Client: The target is an Lrp/AsnC family transcriptional regulator from Pseudomonadota.

Target sequence: MDKIDARILSELQSDGRITWSKLAERIFLSASACQRRVESLVAQGVIRNFTVNLDEAALGHNVTAFVAVSVDRQNTASAEEFRRWVRGHPRVQACHTLTGTVDFMLQVVAADLGSLGSFLEAELLNLPAVKDVSTSIVLNEVKARHTMVADGW

Starting binder: SDERYRKVRFADAFDLLEELMKEGNIAFATIRARKLKENTIEVEAEFVSTDGIVRYFNLVVVRR

Predicted structure:
């Protein structure tokens, strides 16, 4: 990946709907050269996909929570069931395994606190693998997920 | 099943937090559940207001 590719990535992170002609104008390449470089970045997996960012509240998701989960590792079938459930659940926006005292961190959305509590009680806590659930409610989004620096830092 | 008489539930902690947020500014809130034996859950909640008042709850709820 060279400096031209880094500039392309910066432009795409600002405007993912930028046309080839506008990108070419900003990068000082032909439209076909820009297209080939972007296709190469996709093929390499540097560009994972093209998506949209949505306003959660506009969709009725008024609460976001980070849910730390500890699981019983003795039963591998239950642990795999948990992972499958997480991957398939539309209200779980993200899930990471962590070092430390908890096993998973889930990012969960819900319409309100009452529905969040019901979801945790009726669904998450009912999973056989789940031993411990600790929920922290997002009060303010101080910084949204943002553009990545392509030149190292 | 015996919904005529209300029991304290894990989800009730979230309803309480919602009420507290309406009446005052919450600066910090956590709600924890740990499954114990015989369908019991230990629930621990800590709510801290912006003026530093702490509300702490630790109780055992029988459900699973």
């Amino acid at each position: 990946m060279d400096k031209i590719d880094a500039r392309i990535l910066s432009e795409l992170q600002s405007d993912g709907r930028i046309t080839w002609s506008k990108l070419a104008e900003r990068i000082f390449l032909s439209a076909s050269a820009c297209q080939r470089r972007v296709e190469s970045l996709v093929a390499q997996g540097v560009i994972r996909n093209f998506t949209v960012n949505l306003d959660e509240a506009a969709l009725g998701h008024n609460v976001t929570a980070f849910v730390a989960v500890s699981v019983d590792r003795q039963n591998t079938a239950s642990a795999e069931e948990f992972r499958r459930w997480v991957r398939g659940h539309p209200r779980v926006q993200a899930c990471h395994t962590l070092t430390g005292t908890v096993d998973f961190m889930l990012q969960v959305v819900a319409a309100d606190l009452g529905s969040l509590g019901s979801f945790l009680e009726a669904e998450l806590l009912n999973l056989p693998a789940v031993k411990d659930v600790s929920t922290s409610i997002v009060l303010n989004e101080v910084k949204a997920r943002h553009t990545m620096v392509a030149d190292g830092w | 099943s015996d919904e005529r008489y209300r029991k304290v539930r894990f989800a009730d902690a979230f309803d309480l937090l919602e009420e507290l947020m309406k009446e005052g500014n919450i600066a910090f809130a956590t709600i924890r559940a740990r499954k114990l034996k015989e369908n019991t859950i230990e629930v621990e909640a800590e709510f801290v207001s912006t003026d530093g008042i702490v509300r702490y709850f630790n109780l055992v709820v029988v459900r699973r």

Consultant: Every structure and binding effect here is computed by a predictive model, not measured.

Client: The first step is K35A. The binder's Lys35, on a strand, hydrogen-bonds to the backbone of target Leu125, Leu127 and Val130, touches Val130 and pairs backbones with Lys131. What is the impact on binding?

Consultant: Predicted binding strength decreases, and no reliable pose emerges. Alanine cannot reach those backbone oxygens, so the replacement probably removes an anchor. The starting design remains the parent.

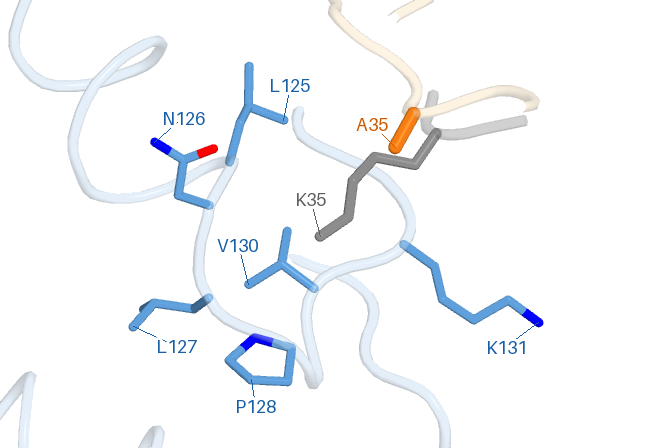
K35A near target Leu125, Leu127, Val130 and Lys131, with the old side chain gray, the new one orange and target residues blue. These views use one predicted model apiece and draw its polar contacts as dashes; a bond that most other predictions lack is treated as absent in the text.

Client: Does N39R/R63L help or hurt? Both are binder loop positions. Asn39 has no lasting contact, while Arg63 hydrogen-bonds to target Asn126 and the Glu121 backbone.

Consultant: It helps, by prediction, and becomes the parent. Arg39 takes over bonding to Asn126, Leu63 rests against Glu121 and Leu125, and binder Lys35 adds contact with Lys131. The pair may add nonpolar contact while preserving a polar link, but neither earns individual credit.

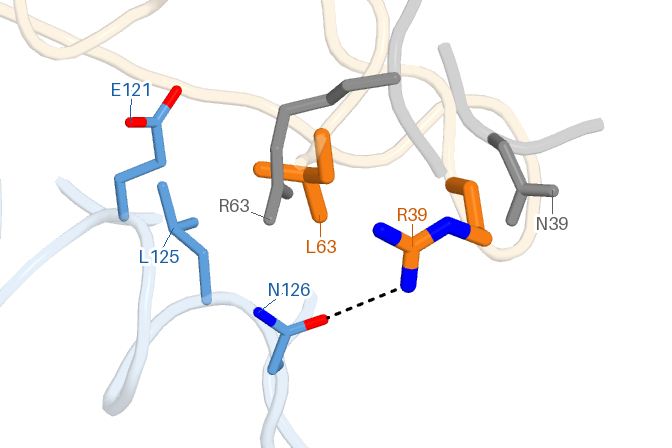
N39R/R63L beside target Glu121, Leu125 and Asn126.

Client: Can I order F14Y/E18R without losing binding? On the binder's helix, Phe14 nestles among target Leu113, Leu116, Gly117, Leu120 and Thr135. Glu18 touches Leu113, near the similarly charged Asp112.

Consultant: No, predicted binding drops sharply, and the model cannot place the binder confidently. Arginine looks suited to Asp112, so I suspect burial of tyrosine's hydroxyl in a greasy pocket, though either replacement could be responsible.

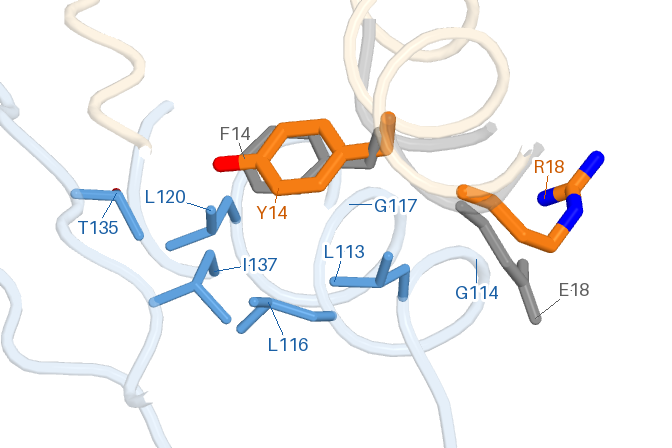
F14Y/E18R with target Leu113, Leu116, Gly117 and Leu120.

Client: Is F14H/E18V, at those same positions around target Leu113, an upgrade over the parent?

Consultant: No, it's a large predicted downgrade, without a dependable pose. Histidine is smaller and more polar than phenylalanine, while valine is a poor helix former. Either could disturb this patch.

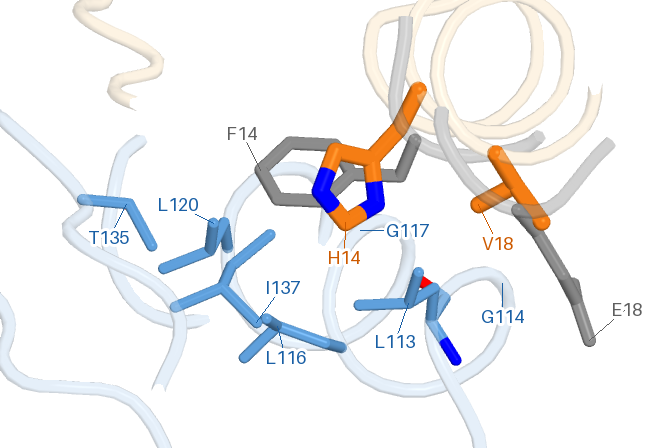
F14H/E18V with target Leu113, Leu116, Gly117 and Leu120.

Client: What does Y5R/E23R/R32K do to affinity? Binder Tyr5, in a loop, and Glu23, on the helix, make no persistent contact. Arg32, on the strand, forms a salt bridge with target Asp132 and touches Ser134.

Consultant: It lowers predicted affinity, so the parent stays. Neither new arginine engages the target. Lys32 keeps Ser134 but loses the bridge, and binder Leu17 picks up Ile137. The lost bridge or the added positive charge might matter; this step cannot separate them.

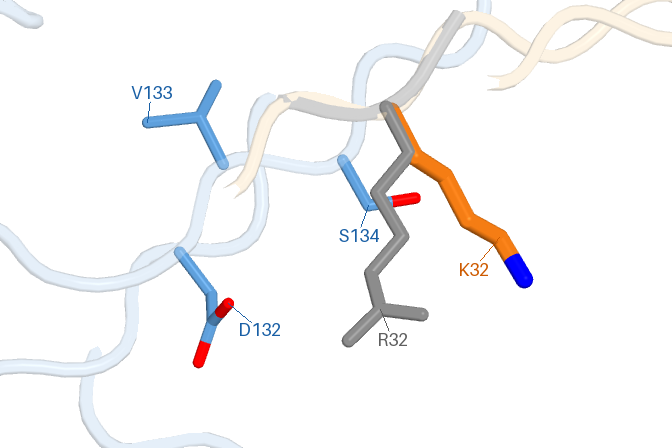
R32K beside target Asp132 and Ser134.

Client: If the parent acquires F14I/K35N, which way does binding move? Binder Phe14 fills the pocket by target Leu116, and Lys35 bonds to the backbone around Leu127.

Consultant: Steeply downward, the model suggests, with no settled pose. Isoleucine lacks the broad ring, and asparagine lacks lysine's reach and charge, so both sites may suffer.

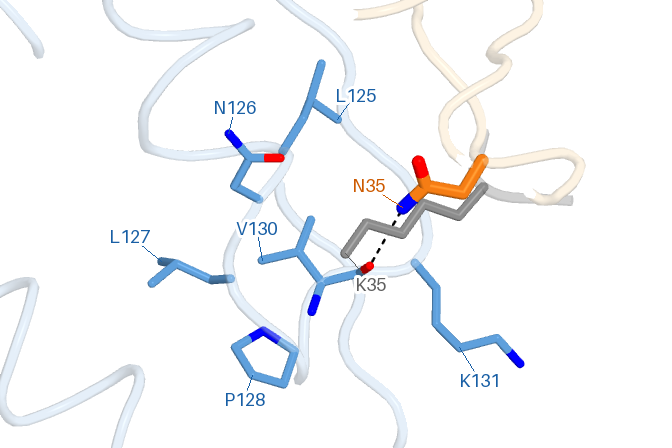
K35N near target Leu125, Leu127, Val130 and Lys131.

Client: What is the impact of F10M/D15Y? On the binder's helix, Phe10 lies against target Leu120, Glu121 and Leu125, and Asp15 grazes Gly114.

Consultant: Computed binding strength decreases greatly, and the binder's placement is uncertain. Flexible methionine may cover those leucines less well than a ring, or tyrosine may crowd Gly114.

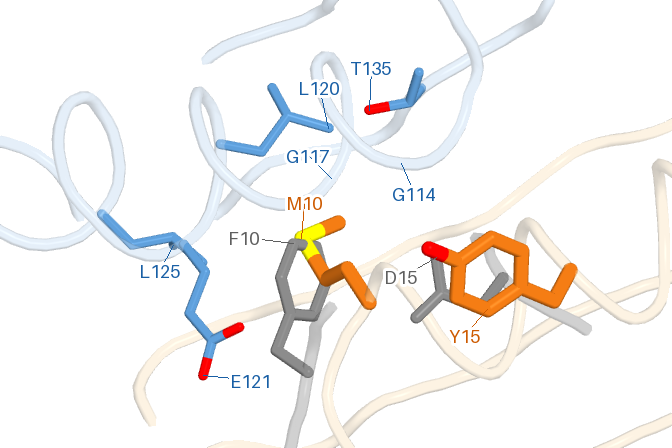
F10M/D15Y with target Gly114, Leu120, Glu121 and Leu125.

Client: Does F10N/L17V/R34K help or hurt? Binder Phe10 covers target Leu120 and Leu125, helical Leu17 touches Leu113, and Arg34, on the strand, brushes Lys131 and Asp132.

Consultant: It hurts badly in the prediction, leaving no trustworthy pose. Polar asparagine and shorter valine both give up hydrophobic surface, which seems a likelier cause than the conservative lysine.

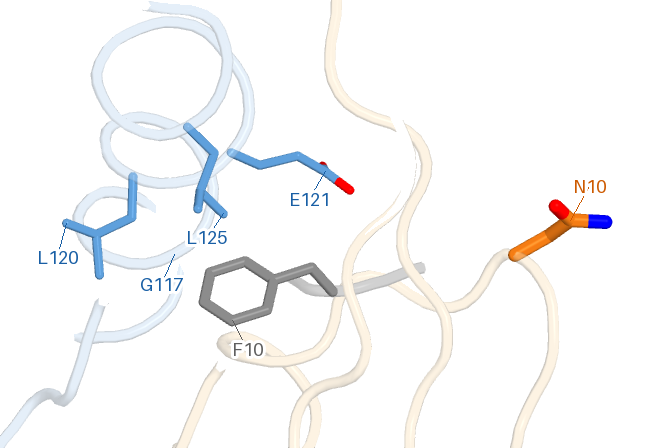
F10N, overlaid on the parent's pose, near target Leu120, Glu121 and Leu125.

Client: Can I safely order R9K/F14K/L17Q? The binder's loop residue Arg9 skims target Glu121, while Phe14 and Leu17 both meet Leu113.

Consultant: No, binding is expected to fall heavily, and no convincing complex forms in the model. Putting a charge and an amide against the target's leucines probably costs water contacts that nothing there replaces.

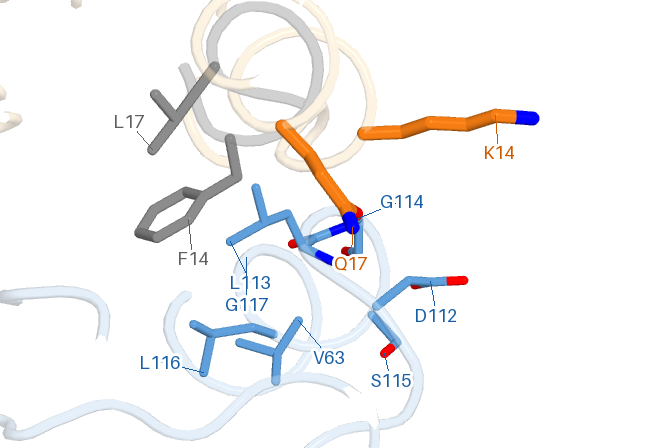
F14K/L17Q, overlaid on the parent's pose, near target Leu113, Leu116 and Gly117.

Client: Is R32K alone an upgrade? In the parent, Arg32 still bridges to target Asp132 and touches Ser134.

Consultant: No, it's a predicted sideways move, and the parent stays. Lys32 retains Ser134, while the bridge and binder Lys35's side-chain contact with Lys131 disappear. The bridge therefore seems dispensable. That implicates Y5R or E23R in the earlier triple's decline, although their contacts don't explain it.

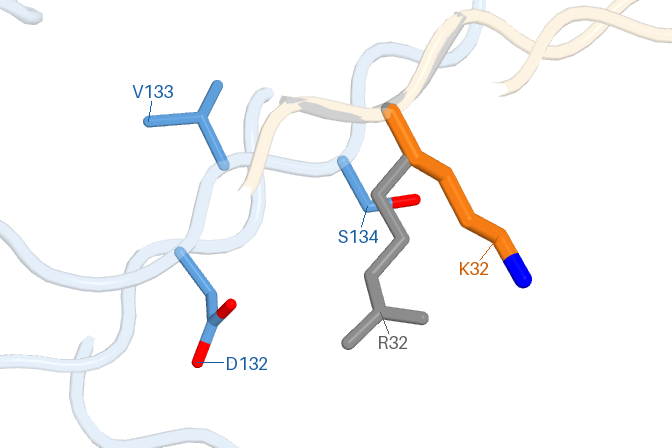
R32K alone, beside target Asp132 and Ser134.

Client: What does T30E do to affinity? Thr30, on the binder's strand, only just reaches target Thr135.

Consultant: It raises predicted affinity, giving us a new parent. Glu30 hydrogen-bonds to target Ser134. Its longer side chain presumably reaches across the paired strands to offer that hydroxyl a good acceptor.

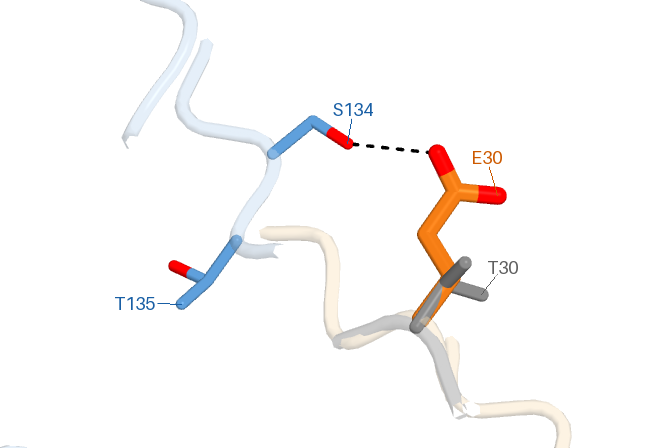
T30E beside target Ser134 and Thr135.

Client: Suppose the parent acquires F10W/K35N. Binder Phe10 contacts target Leu120 and Leu125 and now has a backbone hydrogen bond to Glu121, while Lys35 holds the backbone around Leu127. Where does binding go?

Consultant: Far downward in the prediction, with no credible pose. Tryptophan may be too bulky, but shortening Lys35 was already costly on its own, so I cannot blame the larger ring.

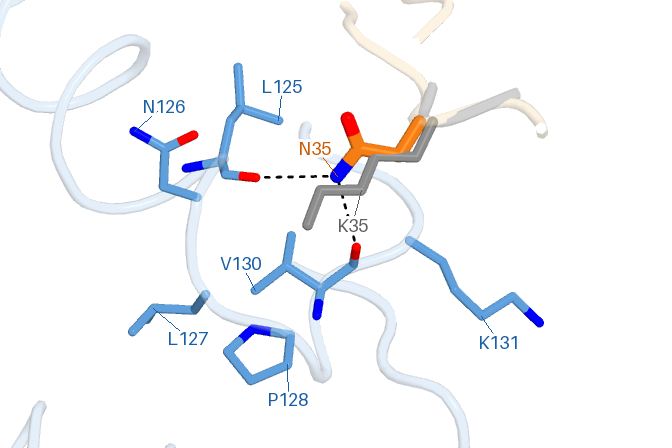
K35N with target Leu125, Leu127, Val130 and Lys131.

Client: What is the impact of R4P/F10Y/D15L? The binder's loop residue Arg4 has no regular partner, Phe10 sits on target Leu120, Glu121 and Leu125, and Asp15 scarcely meets Gly114.

Consultant: Predicted binding strength increases, and this becomes the parent. Tyr10 preserves the phenylalanine's contacts, backbone bond included. Leu15 settles onto Gly114, and Pro4 stays clear of the target. Leucine covering the exposed glycine is a plausible source of the gain, but the replacements aren't separated.

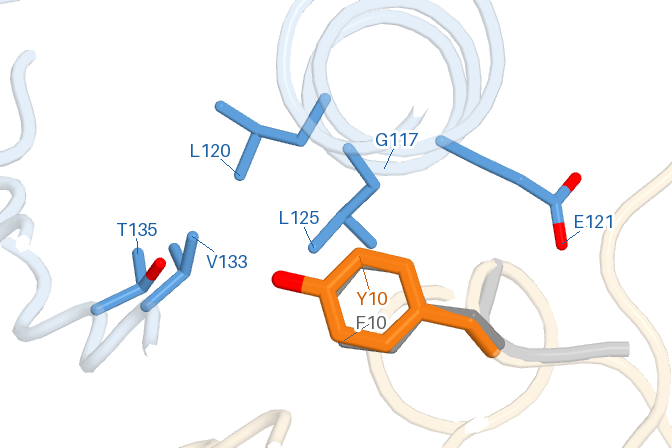
F10Y with target Leu120, Glu121 and Leu125.

Client: Does D2K/E3L/R34K help or hurt? Asp2 and Glu3, in the binder's opening loop, make no stable contact. Arg34 now lies against target Asp132 and forms a salt bridge with it.

Consultant: Neither, by prediction, so we keep the parent. Lys2 and Leu3 find no partner. Lys34 touches Asp132 without the bridge, and binder Leu63 gains contact with Glu121. This bridge also appears to contribute little.

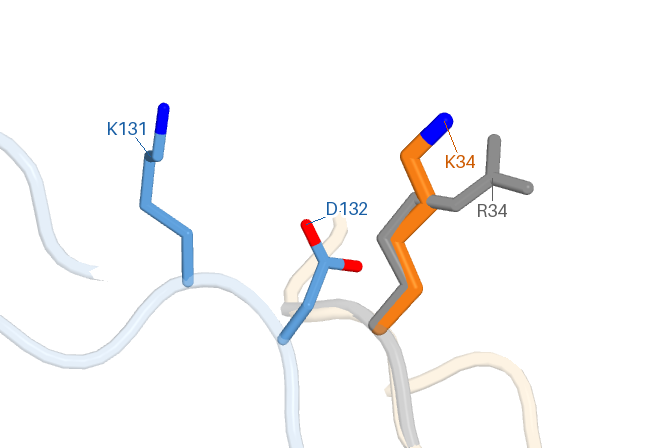
R34K beside target Lys131 and Asp132.

Client: Can I order L17I without worry? Binder Leu17 leans on target Leu113.

Consultant: No, modelled binding drops a long way. Ile17 still touches Leu113, binder Phe14 gains Ile137, and Tyr10 loses its backbone bond to Glu121. Those shifts hardly explain so large a loss. Since the valine and glutamine variants also fared poorly, leucine's particular shape may help seat the helix.

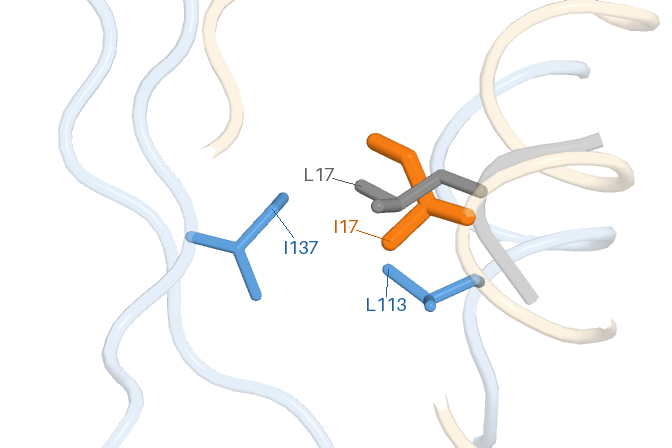
L17I near target Leu113 and Ile137.

Client: Is A29N/E30N/R32S an upgrade? Along the binder's strand, Ala29 lightly brushes target Thr135, Ser136 and Ile137, Glu30 hydrogen-bonds to Ser134, and Arg32 touches Ser134.

Consultant: No, it's a major predicted downgrade. Yet Asn29 touches Ile137 and bonds to its backbone, Asn30 keeps the Ser134 bond, and Ser32 keeps its contact. Binder Phe14 and Leu17 also reach Ile137, and Glu18 is no longer close to Asp112. The contacts don't account for the decline; perhaps the asparagines destabilize the strand.

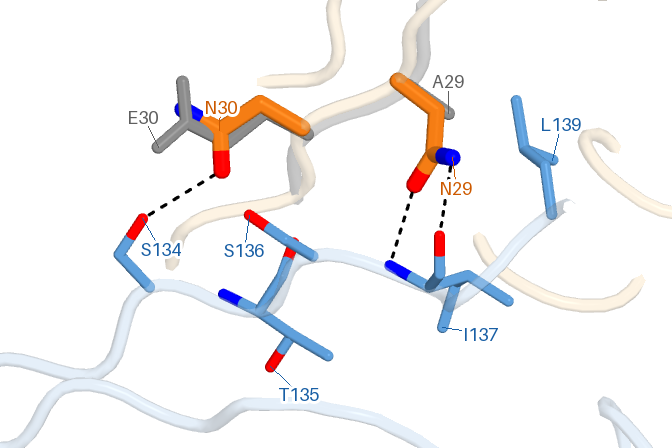
A29N/E30N along target Ser134, Thr135, Ser136 and Ile137.

Client: What does N25P/R34K do to affinity? The binder's loop residue Asn25 has no consistent contact, and Arg34 bridges to target Asp132.

Consultant: Nothing meaningful; predicted affinity holds steady, and the parent stays. Pro25 makes no contact, Lys34 again touches Asp132 without bridging, and binder Leu63 picks up Asn126. Either basic residue seems acceptable at position 34.

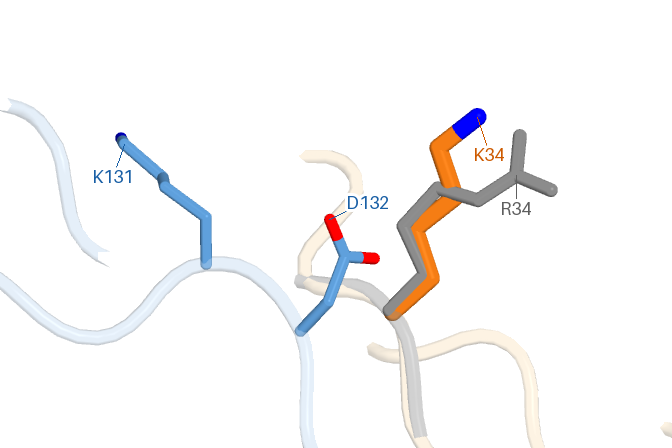
R34K with target Lys131 and Asp132.

Client: Which design is best overall?

Consultant: The one combining N39R/R63L, T30E and R4P/F10Y/D15L. Its predicted binding is far better than the starting design's, and its modelled interface is confident.

Final binder: SDEPYRKVRYADAFLLLEELMKEGNIAFAEIRARKLKERTIEVEAEFVSTDGIVRYFNLVVVLR

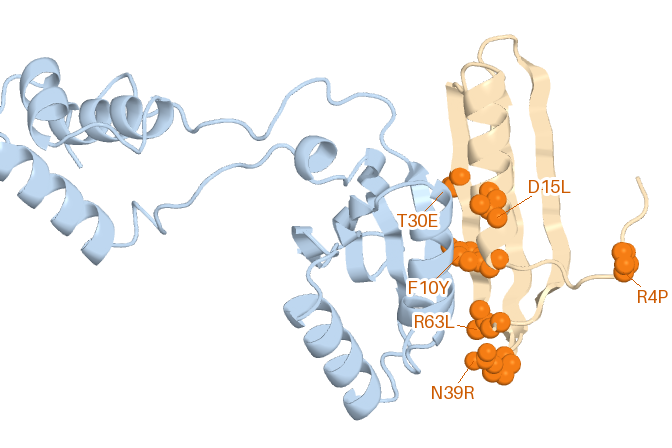
The final complex, with the target pale blue, the binder pale orange and side chains that differ from the start as orange spheres.

Client: What does this target want from a binder?

Consultant: The predictions favor a hydrophobic helix face beside a paired strand. On the binder's helix, they favor phenylalanine or tyrosine at 10 over target Leu120 and Leu125, phenylalanine at 14 in the pocket by Leu116, and leucine at 17 against Leu113. Leucines at 15 and 63, covering target Gly114 and Leu125, belong to improved combinations. So does Arg39, though its bond to Asn126 does not persist in the final model.

On the strand, binder Ile31, Ala33 and Lys35 pair backbones with target Thr135, Val133 and Lys131. The predictions favor lysine at 35 to reach the backbone around Leu127, and glutamate at 30 facing Ser134. Arginine or lysine serves at 32 and 34, where salt bridges to Asp132 appear optional.

They argue against shortening Lys35, replacing Leu17 even with its isomer, and putting small polar residues along the strand. Every variant that replaced Phe14 also lost heavily, though always with other replacements present. Extra contacts alone do not ensure better predicted binding.